# Interface variants of a minibinder against YjcQ

The target was the YjcQ protein from Eubacteriales.

Target sequence: MAQDDYFVVVYHICNYLYDCLKQGKEIDIEQIKPINKKFVIKENYWKYIICNLYKDGYIDGITIYNADDETHITNLEDIQITPKGIEYLQENNMMKKIVKGLKTVKEITPLI

Starting binder sequence: SRLAMLQAKEALAMENIRILHSVLPIIAFMLSEIAGQKPTKETAAEEKQFRSYEKEAKSLLKMYKRILKNLRKRIAKAKKEENQ

Predicted complex (target, then binder):
């Protein structure tokens, strides 16, 4: 997967928010902006991801509105992962994806 | 038919190759994440686990690429025989 992969970006954002929550640390928004140490993505793609996470109930605390045919995200410093987002992060666990993929390949092998 | 059976096996081999190509980047991403962390007993154990998965995935990928190549040769031969 490339660093701009949807799963990679979602994992970084959610895992960072969850770590902050567990440690009682304030959010550093520079870690989740479109350009950071973990990924570099275009702003519109980042907005798409943030809006999906918010719409699906995985994150909260931010405000999203549309003006002048553009989506605006404000109060980013108030972003929080929700219990539903924590469950989503566990289902998006990279180790589980690897293990499931290898198991599937091995289960198909005798059929070939 | 023999051709249909070979084509079904080709599809399965291609699916396994697709899966392995999706898994390997995930492993590479996780190894990159671990490399950026302070070395601890826990990170060393994680690295060993992901490197083990990497070795297995690469070995399986090589195997299925060879299987697919052989299946495609057999399919071509079977198509010629069916058309004669």
């Amino acid at each position: 997967m490339a660093q701009d992969d949807y799963f990679v970006v979602v994992y970084h954002i959610c895992n960072y928010l969850y770590d902050c929550l567990k440690q009682g640390k304030e959010i550093d928004i520079e870690q989740i902006k479109p350009i950071n140490k973990k990924f570099v993505i275009k702003e519109n793609y980042w907005k798409y991801i943030i809006c999906n996470l918010y719409k699906d109930g995985y994150i909260d605390g931010i405000t999203i509105y549309n003006a002048d045919d553009e989506t605006h995200i404000t109060n980013l410093e108030d972003i929080q992962i929700t219990p539903k987002g924590i469950e989503y992060l566990q289902e998006n666990n990279m180790m589980k994806k690897i293990v499931k993929g290898l198991k599937t390949v091995k289960e198909i092998t005798p059929l070939i | 038919s023999r051709l249909a059976m070979l084509q079904a096996k080709e599809a399965l081999a291609m699916e396994n190759i697709r899966i392995l190509h999706s898994v390997l980047p995930i492993i590479a991403f996780m190894l990159s994440e671990i490399a950026g962390q302070k070395p601890t007993k826990e990170t060393a154990a994680e690295e060993k686990q992901f490197r083990s998965y990497e070795k297995e995935a690469k070995s399986l990928l090589k195997m299925y690429k060879r299987i697919l190549k052989n299946l495609r040769k057999r399919i071509a031969k079977a198509k010629k025989e069916e058309n004669q």

All structures and outcomes described here were computed predictions, unverified by measurement.

## Helix 1 along the target surface

With Phe29→Tyr, predicted binding came out stronger than for the starting design. Phenylalanine had rested against target Val8 and Tyr11. Tyrosine kept both, reached target His12, Lys38 and Met94, and hydrogen-bonded to His12, suggesting that its hydroxyl suited the polar rim of this hydrophobic patch. This candidate became the parent, the running best on which further edits were made.

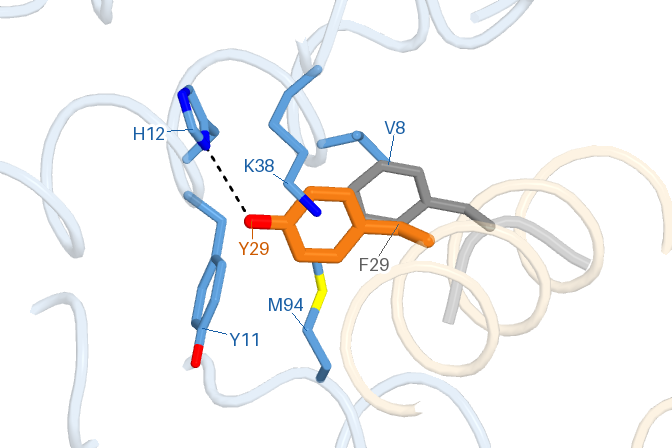
Phe29→Tyr, with the old side chain in gray, the new one in orange, and target Val8, Tyr11, His12, Lys38 and Met94 in blue. Dashes in these pictures mark polar contacts in a single prediction; only those that persist from model to model count as bonds in the text.

With Ile26→Met, the candidate ranked above the parent in predicted binding. Methionine retained isoleucine's contacts with target Met94, Lys97 and Ile98 and added Phe7, probably because its longer, unbranched chain reached farther. Binder Val23 also picked up target Leu102. The edit was carried forward.

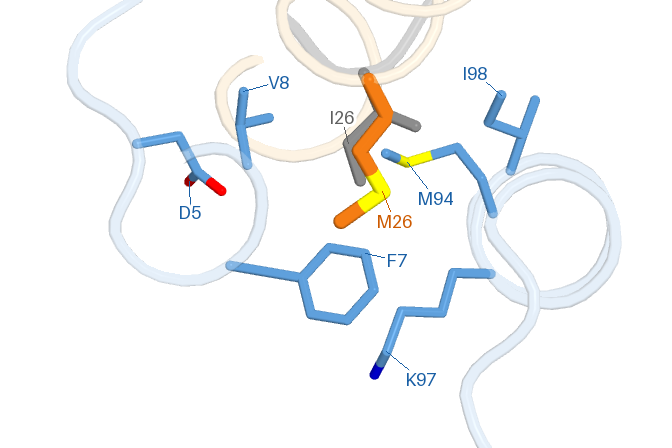
Ile26→Met among target Phe7, Met94, Lys97 and Ile98.

Leu12→Tyr was judged neutral for predicted binding. Leucine had lain against target Ile108, Leu111 and Ile112, whereas tyrosine met Pro110 and Leu111 and hydrogen-bonded to the Glu107 backbone. Nearby contacts rearranged, and binder Asn16 lost its hydrogen bond to the target Val105 backbone. Gains and losses may have cancelled, and Leu12 was retained.

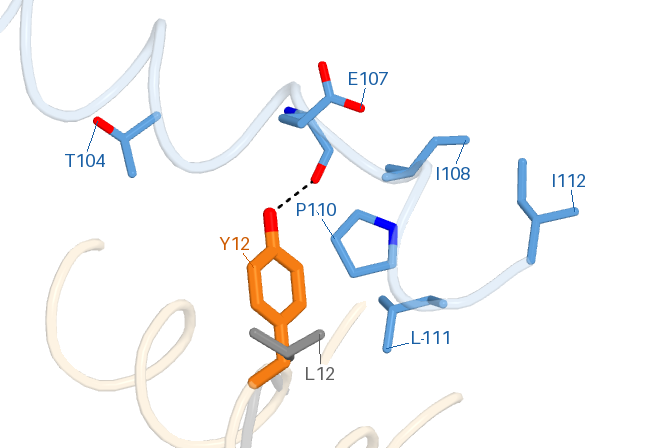
Leu12→Tyr beside target Glu107, Ile108, Pro110, Leu111 and Ile112.

The Leu20→Trp candidate was expected to bind far more weakly than the parent. Tryptophan added target Leu102 to leucine's contact with Val105, but binder Val23 and Tyr53 lost target Leu102 and Val99, respectively, and binder Asn16 lost its bond to the target backbone. The bulky indole may have kept its neighbors from seating closely. The edit was dropped.

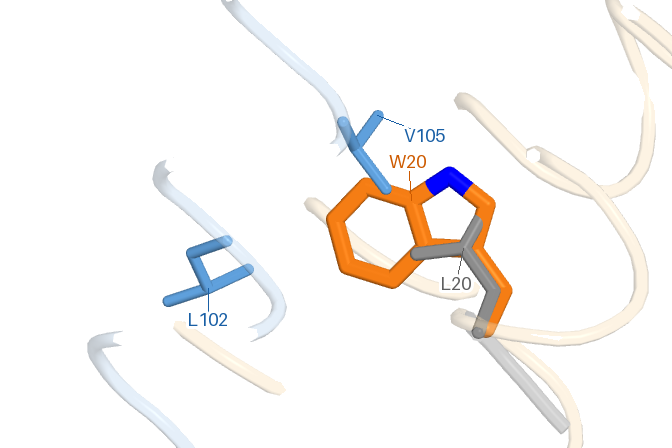
Leu20→Trp with target Leu102 and Val105.

## Contacts from both helices

Ser32→Asp + Tyr53→Leu left the modelled stability of the complex about unchanged. Aspartate replaced serine's hydrogen bonds to target Lys38 with a salt bridge. On helix 2, leucine kept tyrosine's contacts with target Met95, Ile98 and Leu102 but not Val99. Each edit appeared to preserve much of the original role, and neither was adopted.

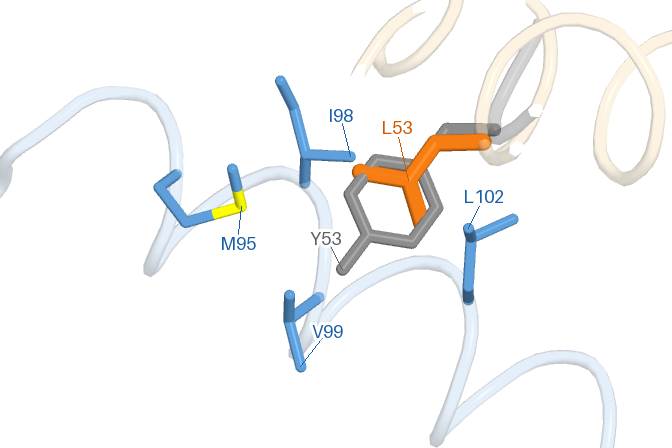
Tyr53→Leu facing target Met95, Ile98, Val99 and Leu102.

With Tyr29→Thr + Gln49→Arg, computed binding came out far weaker than for the parent. Arginine settled against target Met95, which glutamine had only grazed. Threonine still touched target Tyr11 and His12 but gave up Val8, Lys38, Met94 and the His12 hydrogen bond. Binder Met26 also lost target Phe7, and binder Ser32 lost a bond to target Lys38. Removal of the ring was the likelier cause, although the edits were not separated. Both were discarded.

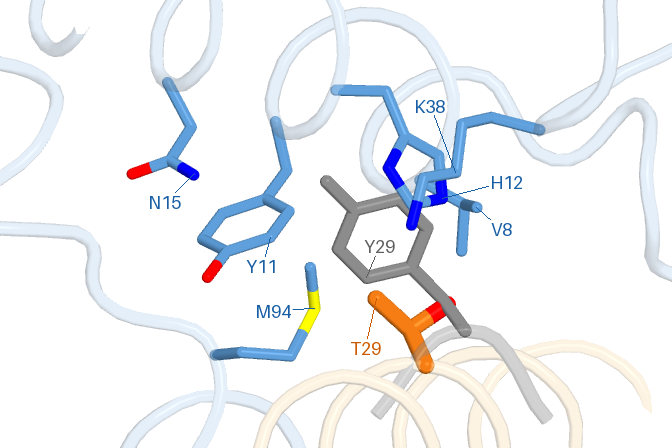
Tyr29→Thr with target Val8, Tyr11, His12, Lys38 and Met94.

With Pro25→Ser + Tyr64→Asn, the candidate was predicted to outrank the parent as a binder. Proline had touched target Gln3, whereas serine lay against Ala2 and Asp5. On helix 2, asparagine kept a hydrogen bond to target Thr109 while shedding tyrosine's packing against Thr109 and Ile112. Binder Ser22 gained a hydrogen bond to target Asp5, and binder Asn16 switched its bond from the target Val105 backbone to Thr109. These small polar residues may have let the helices settle differently, but neither edit could be credited alone. Both entered the parent.

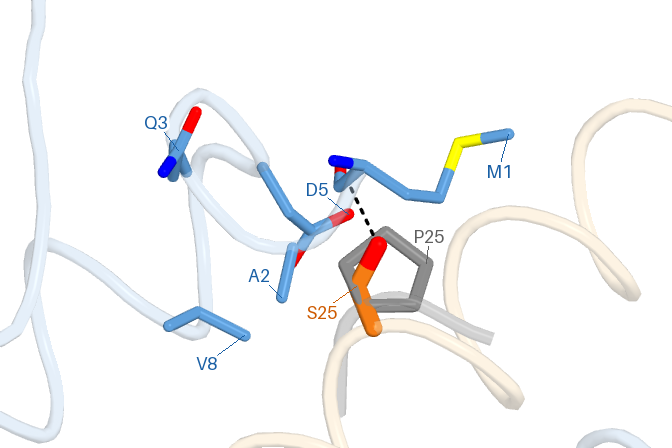
Pro25→Ser near target Ala2, Gln3 and Asp5.

Asn16→Val + Glu56→Tyr was rated neutral for modelled binding. Valine kept asparagine's packing against target Val105 and Ile108 but could not hydrogen-bond to Thr109. Tyrosine exchanged glutamate's salt bridge with target Lys106 for contact with Leu102. New hydrogen bonds from binder Lys9 to the backbone of target Leu111 and Ile112 may have compensated. The parent was kept.

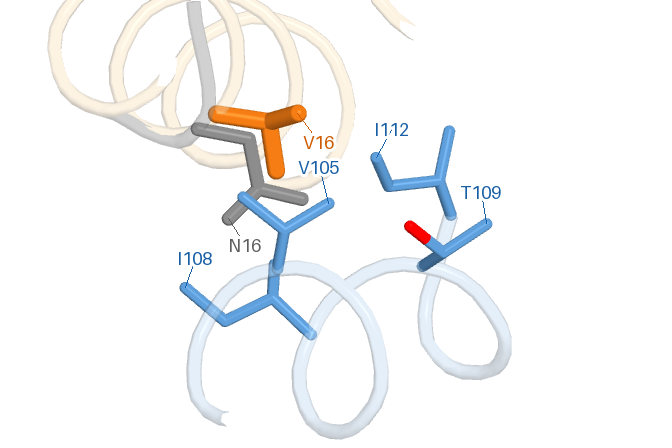
Asn16→Val with target Val105, Ile108 and Thr109.

The Tyr53→Phe candidate was expected to bind on par with the parent. Both rings covered target Met95, Ile98, Val99 and Leu102, so the hydroxyl seemed to add little on this nonpolar surface. Tyr53 stayed in place.

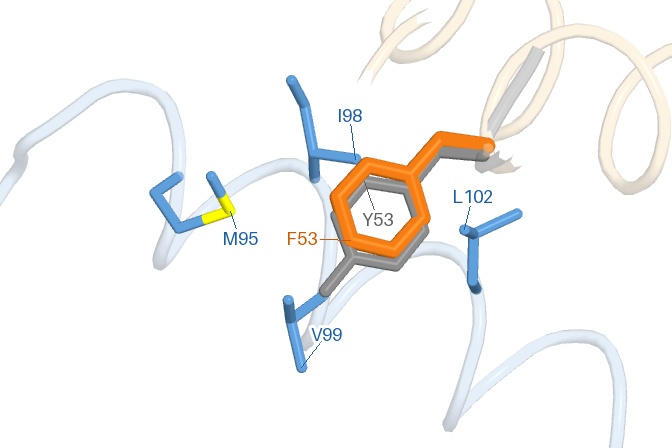
Tyr53→Phe against target Met95, Ile98, Val99 and Leu102.

## The two ends of the interface

Leu12→Phe made no clear difference to the predicted stability of the complex. Leucine had touched target Ile108 and the terminal Ile112, while phenylalanine touched only Ile108. As with tyrosine, a ring at this edge appeared to offer no advantage, and the edit was not kept.

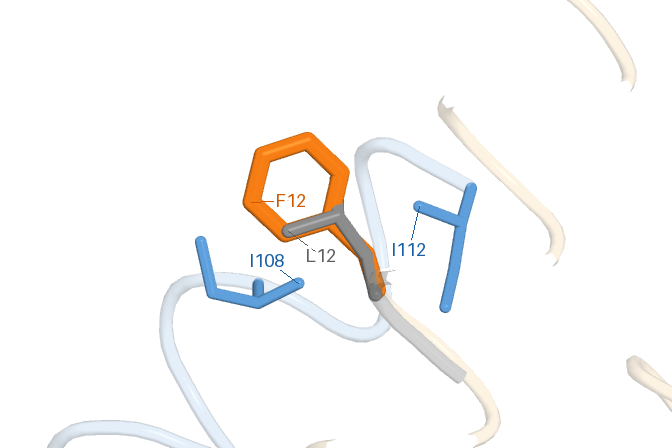
Leu12→Phe beside target Ile108 and Ile112.

With Tyr29→Phe + Ile67→Met, predicted binding came out weaker than for the parent. Methionine, on helix 2, added target Thr109 to isoleucine's contact with Ile112. Phenylalanine held target Val8, Tyr11 and Met94 but lost Lys38 and His12, including the hydrogen bond, and binder Ser32 lost its bond to target Lys38. Given the first candidate, the missing hydroxyl was the probable cause. Neither edit was retained.

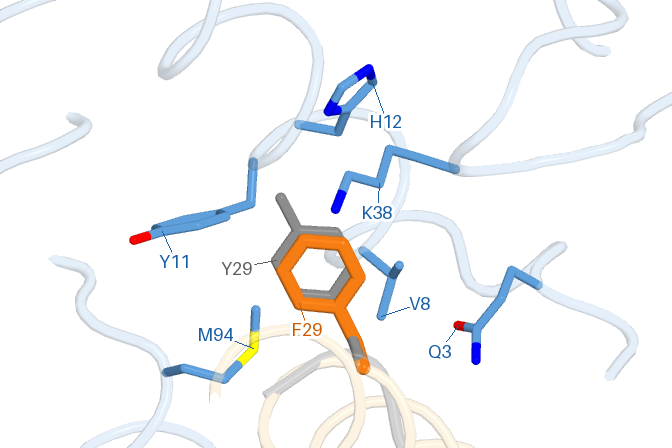
Tyr29→Phe among target Val8, Tyr11, His12, Lys38 and Met94.

## Around target Val105 and Thr109, and the His12 patch

With Asn16→His, the candidate ranked alongside the parent in computed binding. Histidine reproduced asparagine's packing against target Val105 and Ile108 and its hydrogen bond to Thr109, consistent with one polar side chain standing in for another. The parent kept Asn16.

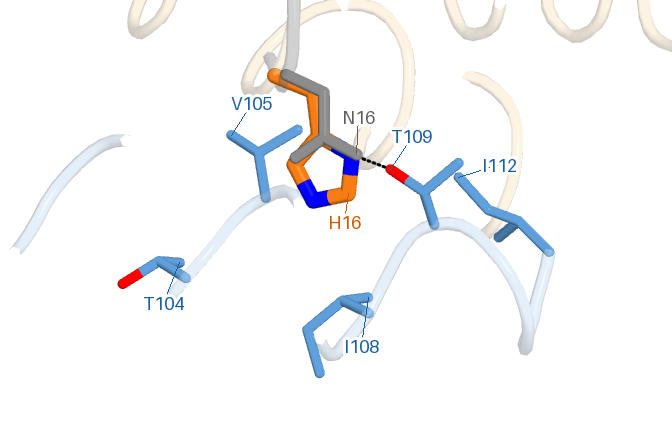
Asn16→His near target Val105, Ile108 and Thr109.

Ile19→Ala counted as neutral for predicted binding. Isoleucine had rested on target Gly101 and Val105, whereas alanine only brushed Val105. The contacts did not explain why this loss of packing was tolerated. The edit was not adopted.

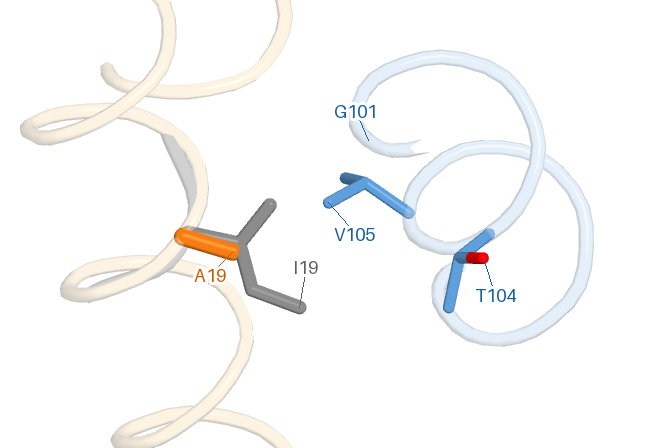
Ile19→Ala opposite target Gly101, Thr104 and Val105.

The Met63→His candidate was predicted to bind about as well as the parent. Methionine had leaned on target Thr109 from helix 2, and histidine scarcely reached it, suggesting that this contact contributed little. Met63 was retained.

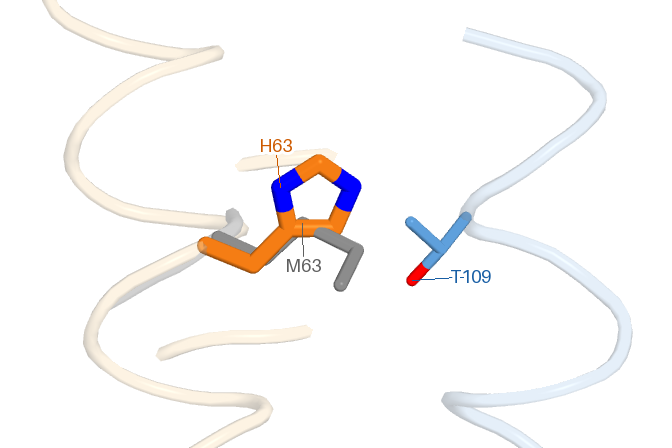
Met63→His next to target Thr109.

Tyr29→Thr + Leu60→Thr greatly destabilized the modelled complex. Of tyrosine's target partners, Thr29 kept only Tyr11, and the bond from binder Ser32 to target Lys38 disappeared again. Thr60, on helix 2, kept leucine's contact with target Val105 but lost Lys106. Both candidates carrying Thr29 fared far worse than their parents, which pointed to the missing ring without excluding a cost at position 60. The pair was rejected.

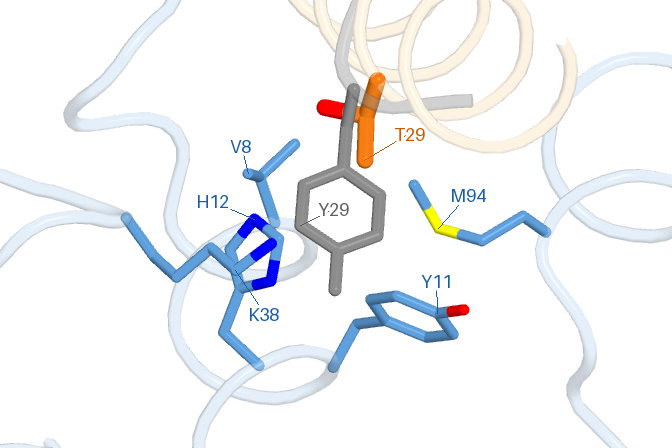
Tyr29→Thr facing target Val8, Tyr11, His12, Lys38 and Met94.

With Asn64→Ser, predicted binding came out about equal to that of the parent. The shorter serine lost asparagine's hydrogen bond to target Thr109 and made no persistent target contact, while binder Ile19 gained target Thr104. The bond therefore seemed dispensable, although the parent kept Asn64.

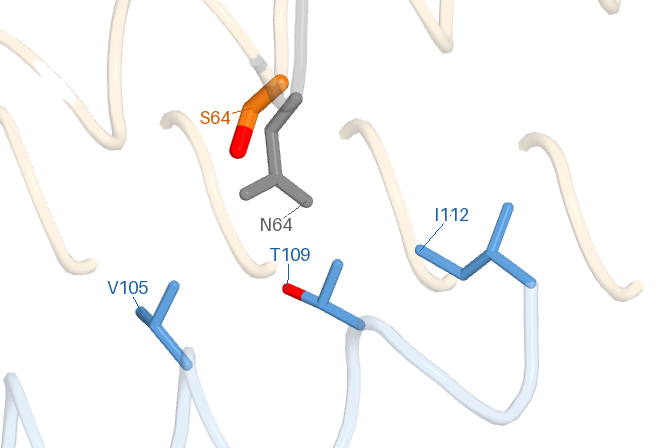
Asn64→Ser with target Val105, Thr109 and Ile112.

With Leu20→Met, the candidate ranked level with the parent in modelled binding. Methionine kept leucine's contact with target Val105 and added Leu102, while binder Asn16 lost its bond to target Thr109. Tryptophan had reached the same two residues at a large cost, so the site plausibly accommodated a flexible chain more easily than a broad, rigid ring. Leu20 was retained.

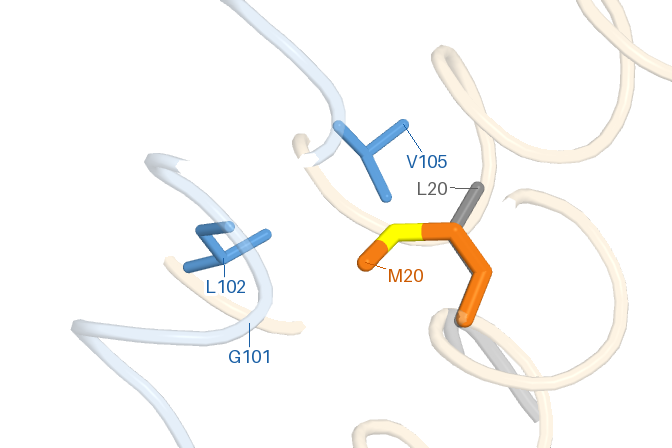
Leu20→Met beside target Gly101, Leu102 and Val105.

## The whole interface

The best design carried Pro25→Ser + Ile26→Met + Phe29→Tyr + Tyr64→Asn. It ranked far above the starting design in predicted binding, and its interface was modelled with confidence.

Final binder sequence: SRLAMLQAKEALAMENIRILHSVLSMIAYMLSEIAGQKPTKETAAEEKQFRSYEKEAKSLLKMNKRILKNLRKRIAKAKKEENQ

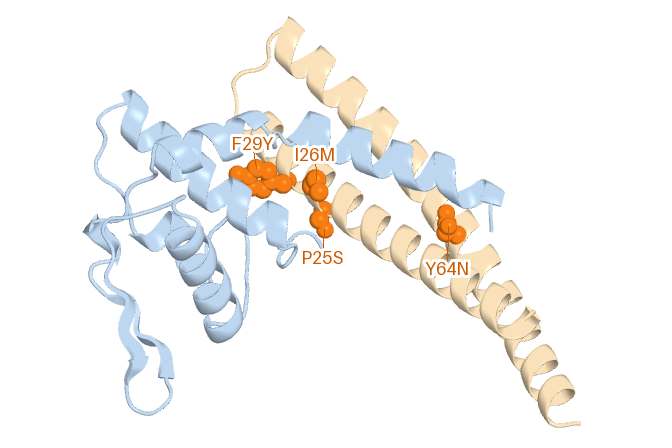
The final complex, with the target in pale blue, the binder in pale orange, and side chains that differ from the start as orange spheres.

The predictions favored a binder anchored by positions 26 and 29 of helix 1. Position 29 was best served by tyrosine, with its ring on the patch formed by target Val8, Tyr11 and Met94 and its hydroxyl bonded to His12. Position 26 favored methionine, a flexible hydrophobic chain that reached target Phe7 as well as Met94 and Ile98. Small polar residues at binder positions 25 and 64 were favored as a pair, their separate contributions unresolved.

Binder Val23, Ile27, Met30, Phe50 and Tyr53 covered the target's hydrophobic helical face from Met94 to Leu102. Of these, only position 53 was varied, and it accepted phenylalanine or, in a paired edit, leucine. Binder positions 12, 16, 19 and 63 tolerated the substitutions tried without gaining from them. The predictions argued against removing the hydroxyl or the ring at position 29, and against placing a side chain as bulky as tryptophan at position 20, where leucine or methionine fitted.